Minibinder variants against a Streptomyces DUF4232 domain-containing protein

The target is a DUF4232 domain-containing protein from an unclassified Streptomyces.

Target sequence, possibly a single domain of the protein: MVTMGEVQAVMMSRAVVLTLTNCGSKPYRVDGYPSVQALGEDGERLPVKVNPAGSVFGQDKGPEPRTLKPGATVKSMLAWVSTQEGGELVMADALELAAAPDAGARVQPLEGHDIRYMDELNITAWRAELPE

Starting binder sequence: GFRVDVVDTNGIYRIYIYKLDGHYEEELVRASVSSRSQAKRLIRRLIEYLQGWPGYTPELDYRLRDALRNL

All structures and binding changes described here are computed predictions, and none is measured.

The first variant changes Q to E at position 38, in the binder's first helix, and the prediction is that binding stays about level with the start. Both side chains only graze the target's L130, so the added negative charge probably has little to act on. The starting design remains the current lead.

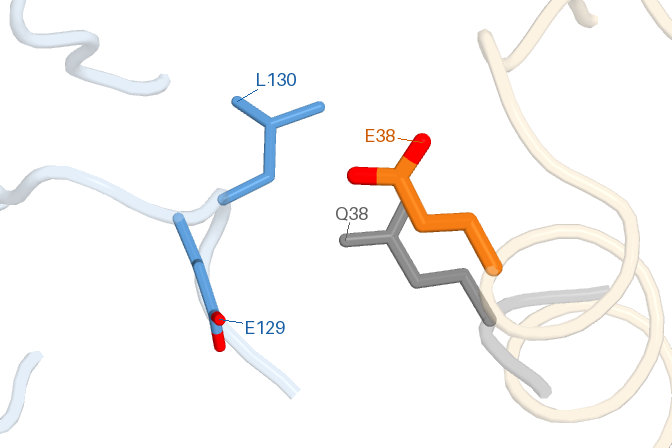
Q to E at position 38, with the old side chain in gray, the new one in orange and target residues E129 and L130 in blue. Here and below, any dashes link polar atoms that lie close in one sampled model; the discussion ignores those that don't recur across predictions.

With Y to M at position 49, in the same helix, the modelled complex weakens sharply. Y49 rests against the target's V10 and V56, whereas the methionine variant cannot be placed on the target with confidence. A thin, flexible chain is probably a poor substitute for a broad ring spanning both valines. Y49 stays.

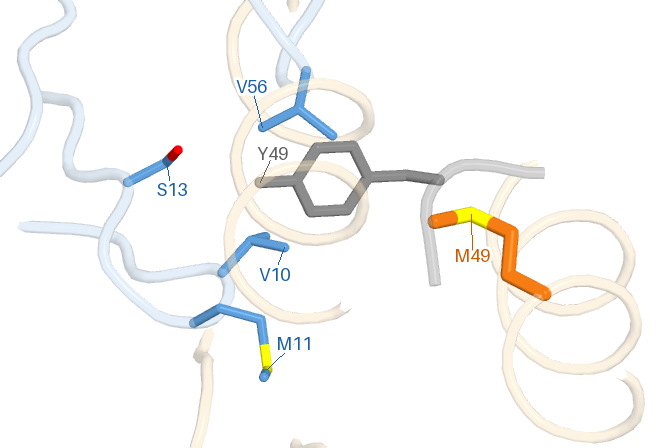
Y to M at position 49, laid onto the earlier design's pose, with target residues V10, M11, S13 and V56.

In the variant with A to V at position 31, on the binder's third strand, predicted binding is stronger than in the current lead. Alanine only brushes the target's Q8, while valine reaches the ring of the target's F57. The gain plausibly comes from covering that nonpolar surface with a branched side chain that also suits a strand. This variant becomes the current lead.

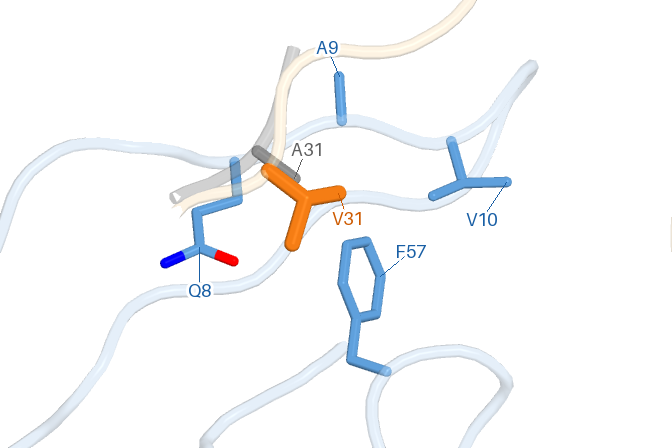
A to V at position 31, with target residues Q8, A9, V10 and F57.

Changing Y to W at position 49 leaves a weaker predicted binder. Tryptophan keeps tyrosine's contacts with the target's V10 and V56 and also reaches M11, so the contacts alone do not explain the loss. The larger ring may fit the site less comfortably despite touching more of it. The edit is dropped.

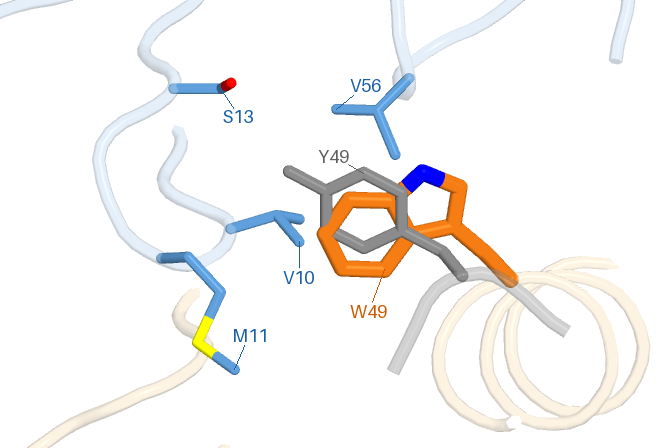
Y to W at position 49, with target residues V10, M11, S13 and V56.

The edit R to H at position 45, in the first helix, is predicted to reduce affinity. Here arginine lies against the target's E132 and hydrogen bonds to its backbone. Histidine makes the same kinds of contact with the target's V56 instead. Being shorter and mostly uncharged, it may be less suited to a position near an acidic residue. R45 stays.

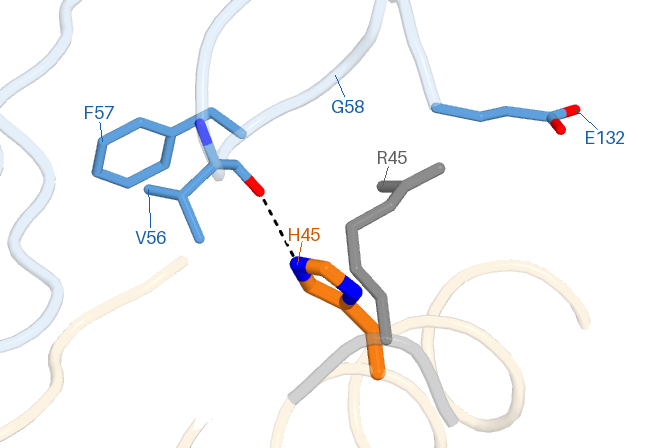
R to H at position 45, with target residues V56, F57, G58 and E132.

The variant with L to R at position 50 is expected to associate with the target far less readily than the current lead. L50, in the first helix, makes a hydrophobic contact with the target's M11, and with arginine no reliable bound arrangement emerges. The likely cost is placing a charge where the target offers a nonpolar side chain. Leucine is kept.

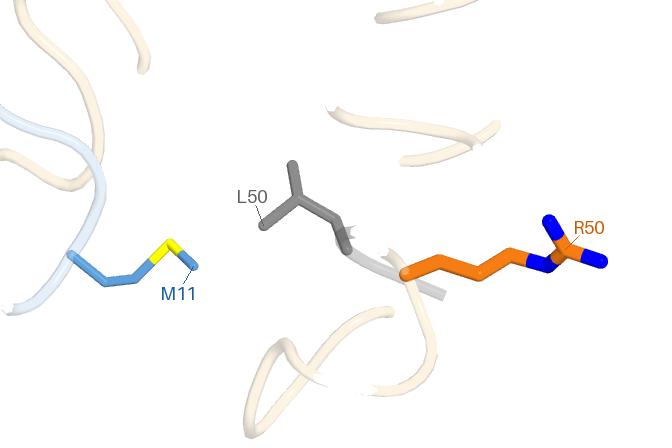
L to R at position 50, with target residue M11.

For L to M at position 42, also in the first helix, the prediction is that binding goes up. Leucine has no lasting contact with the target, while methionine settles against the target's F57, which the binder's V31 already touches. Its longer, unbranched chain seems to supply the necessary reach. Nearby, the binder's Q38 comes to rest on the target's E132 as R45 stops doing so. The current lead now carries V31 and M42.

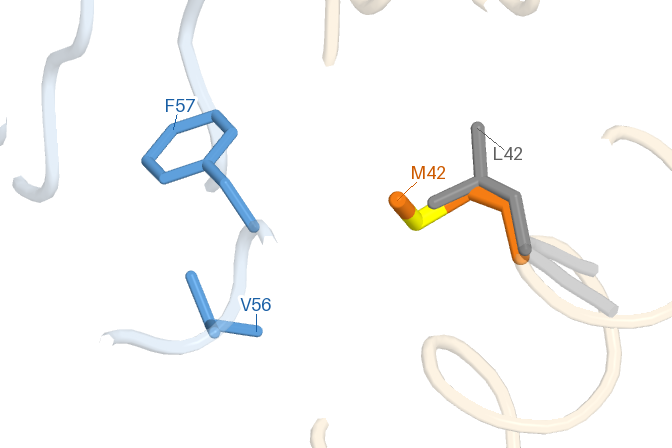
L to M at position 42, with target residues V56 and F57.

After S to R at position 32, on the third strand, the modelled complex holds about as well as before. The hydrogen bond to the target's Q8 comes from the binder's backbone and survives the swap. Arginine adds contact with the target's E6, while the binder's Q38 loses the target's E132, and these changes may offset each other. The edit is not carried forward.

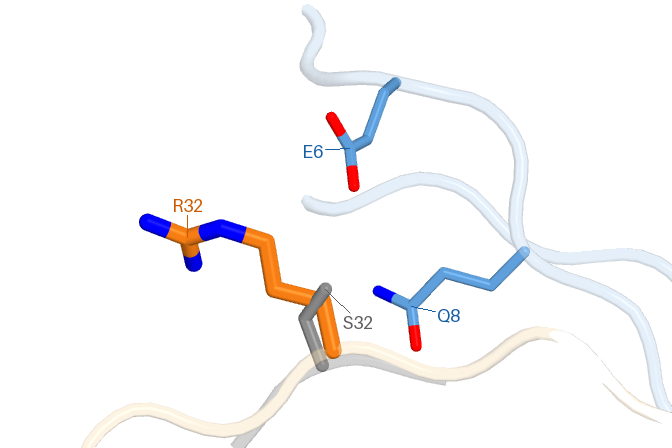
S to R at position 32, with target residues E6 and Q8.

In the variant with S to E at position 34, in the loop after the third strand, computed binding is stronger than in the current lead. Serine does not consistently reach the target. Glutamate forms a salt bridge with the target's K75 and lies against its L130, so both charge and length probably help. E34 joins V31 and M42 in the current lead.

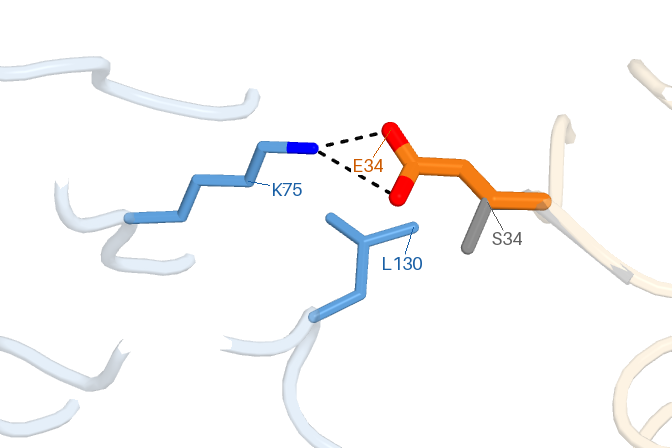
S to E at position 34, with target residues K75 and L130.

Changing V to F at position 29 leaves a much weaker predicted binder. V29 sits against the target's V10, between binder residues whose backbones pair with the target's. With phenylalanine there is no dependable model of the complex, which suggests that this closely paired stretch of the third strand has little room for a bulky side chain. V29 stays.

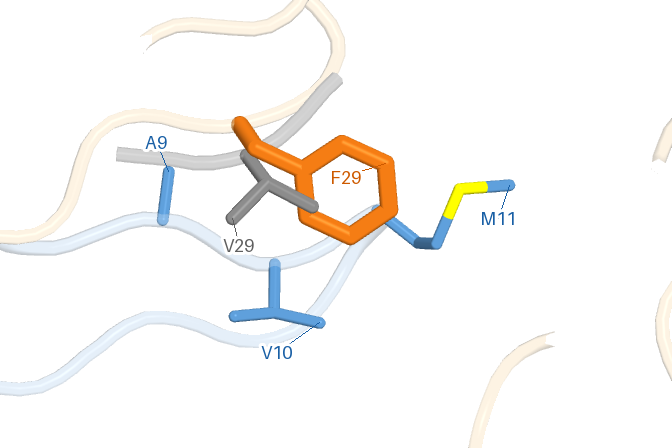
V to F at position 29, with target residues A9, V10 and M11.

The edit L to S at position 50 is computed to lower affinity. Serine gives up leucine's contact with the target's M11. Salt bridges appear elsewhere, from the binder's R14 and R30 to the target's E6 and D114 respectively, but do not make up the difference. Together with the arginine result, this suggests that position 50 needs a nonpolar side chain able to reach M11. The current lead is unchanged.

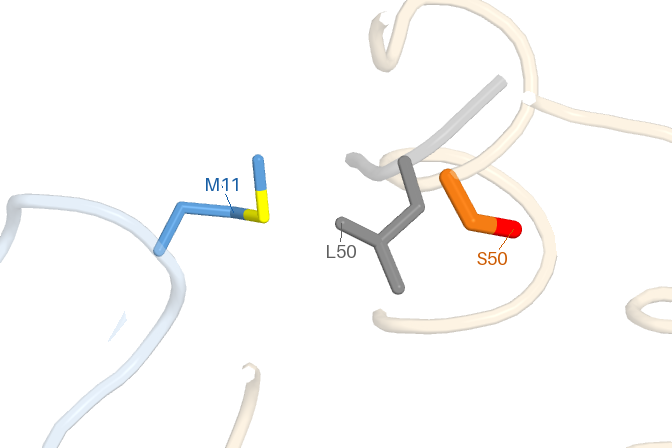
L to S at position 50, with target residue M11.

The variant with R to I at position 45 is predicted to bind far less readily. In the current lead, R45 now lies against the target's V56 and hydrogen bonds to its backbone. Isoleucine makes no stable contact, and the losses spread: the binder's V31 and M42 leave the target's F57, and E34 leaves the target's L130, although R14 gains a salt bridge to the target's E6. The short, branched side chain may alter how the whole binder sits. The edit is dropped.

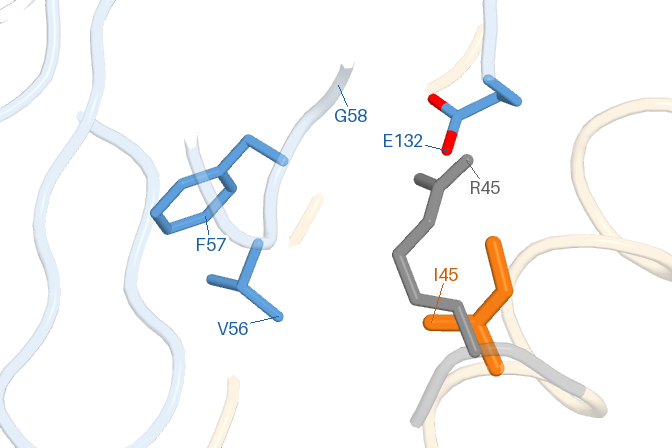
R to I at position 45, with target residues V56, F57, G58 and E132.

For R to M at position 45, the prediction is that binding goes down. Methionine has much of arginine's length, but its side chain cannot donate a hydrogen bond, and it does not stay on the target's V56. The binder's M42 also loses the target's F57. Length alone appears insufficient here, and R45 is retained.

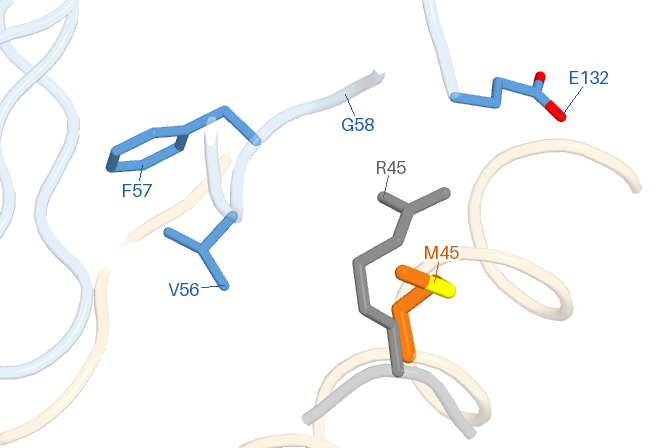
R to M at position 45, with target residues V56, F57, G58 and E132.

Owing to V to S at position 31, the modelled complex weakens. Serine hydrogen bonds to the target's Q8, but neither it nor the binder's M42 now engages the target's F57. As with the original alanine, a small side chain near Q8 seems worth less than a nonpolar one that reaches the ring. V31 stays.

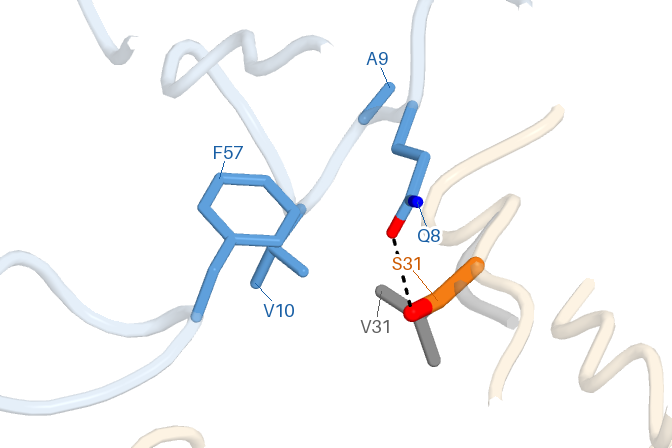
V to S at position 31, with target residues Q8, A9, V10 and F57.

In the variant with R to F at position 45, predicted binding is weaker than in the current lead. The ring still touches the target's V56, without the hydrogen bond to its backbone. The binder's V31 and M42 lose the target's F57, and E34 loses the target's L130, while the binder's R14 and S32 gain polar contacts with the target's E6 and Q8. Taken together, the edits at this position suggest that arginine's combination of reach, charge and hydrogen bonding is what matters. It stays in place.

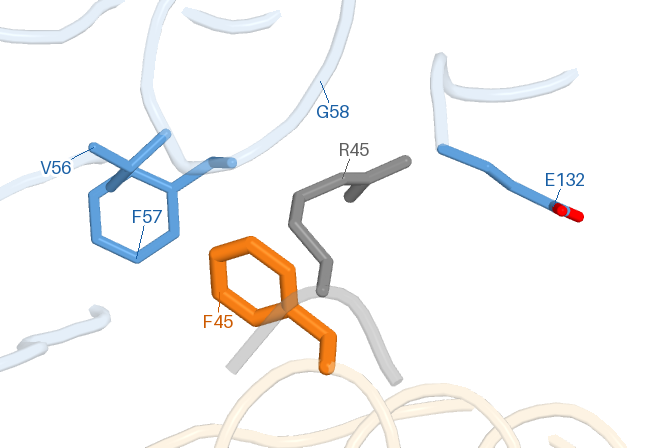
R to F at position 45, with target residues V56, F57, G58 and E132.

Changing V to M at position 29 leaves a binder expected to be far weaker. Methionine keeps contact with the target's V10 and extends to M11, but the binder's L50 loses M11 and its V31 loses the target's F57. Like phenylalanine, methionine is probably too large for this position and disturbs the surrounding fit. Valine is kept.

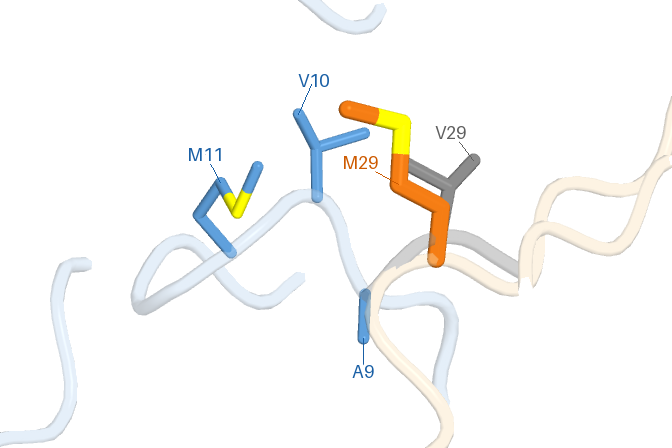
V to M at position 29, with target residues A9, V10 and M11.

The edit L to Y at position 28, on the third strand, is predicted to reduce affinity. Both residues form a backbone hydrogen bond with the target's M11 and lie against that residue, so the contacts offer no clear explanation. Leucine may simply match the methionine's shape better than a rigid ring does. L28 stays.

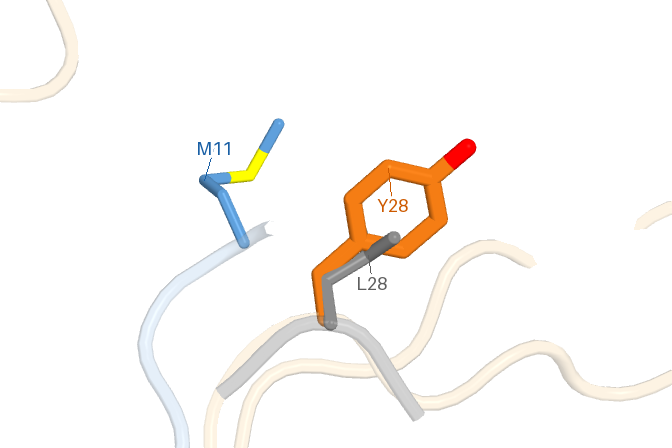
L to Y at position 28, with target residue M11.

The variant with R to N at position 30, on the same strand, is expected to associate about as readily as the current lead. Asparagine loses arginine's hydrogen bond to the backbone of the target's V7 but preserves the backbone pairing with the target's A9. That pairing is probably the position's main contribution. The edit is not carried forward.

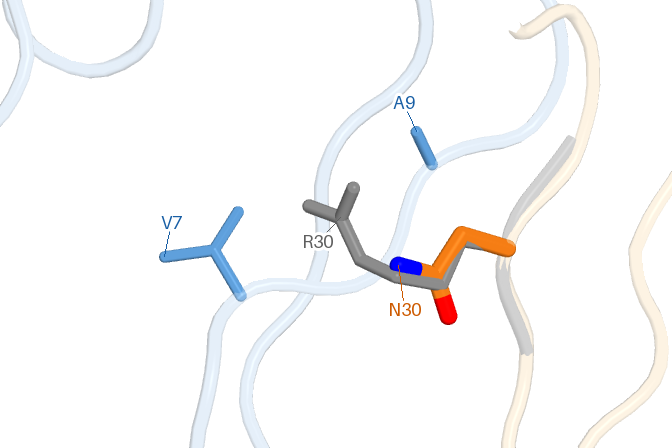
R to N at position 30, with target residues V7 and A9.

The best design overall combines A to V at position 31, S to E at position 34 and L to M at position 42. It is predicted to bind far better than the start, and its interface is modelled with confidence.

Final binder sequence: GFRVDVVDTNGIYRIYIYKLDGHYEEELVRVSVESRSQAKRMIRRLIEYLQGWPGYTPELDYRLRDALRNL

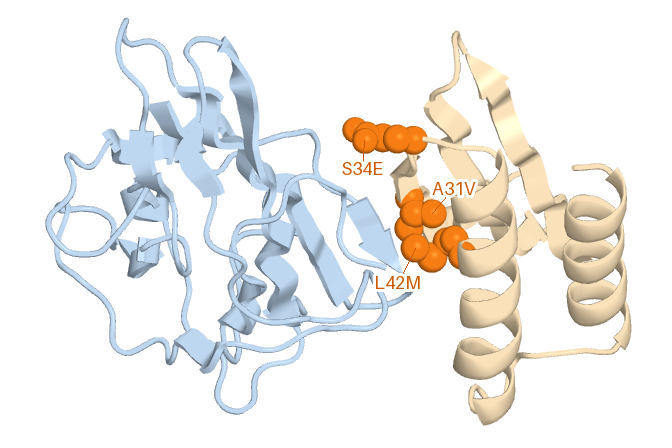
The whole final complex, with the target in pale blue, the binder in pale orange and the changed side chains V31, E34 and M42 as orange spheres.

The predictions favor a binder that lays a strand along the target from Q8 to M11, held by backbone hydrogen bonds from binder positions 28, 30 and 32. Around that strand they favor closely fitted hydrophobic side chains. The binder's V29, L46 and Y49 cover the target's V10, with Y49 also reaching the target's V56, and the binder's L28, L50 and W53 gather around the target's M11. The target's F57 is best served by a small branched residue at binder position 31 and methionine at 42.

Among polar contacts, the predictions favor glutamate at binder position 34, facing the target's K75 and L130, and arginine at 45, reaching the backbone of the target's V56. The binder's R41 forms a salt bridge with the target's E132, although its importance, like that of L46 and W53, is untested. Positions 30, 32 and 38 each tolerate the polar replacement tried.

The changes to avoid, on these predictions, are extra bulk at 29, a charged or small polar residue at 50, alanine or serine at 31, tyrosine at 28, and the tested replacements for R45 and Y49. An added contact is not enough by itself: variants that gain a hydrogen bond or salt bridge while loosening their hold on the target's M11 or F57 are predicted to bind worse.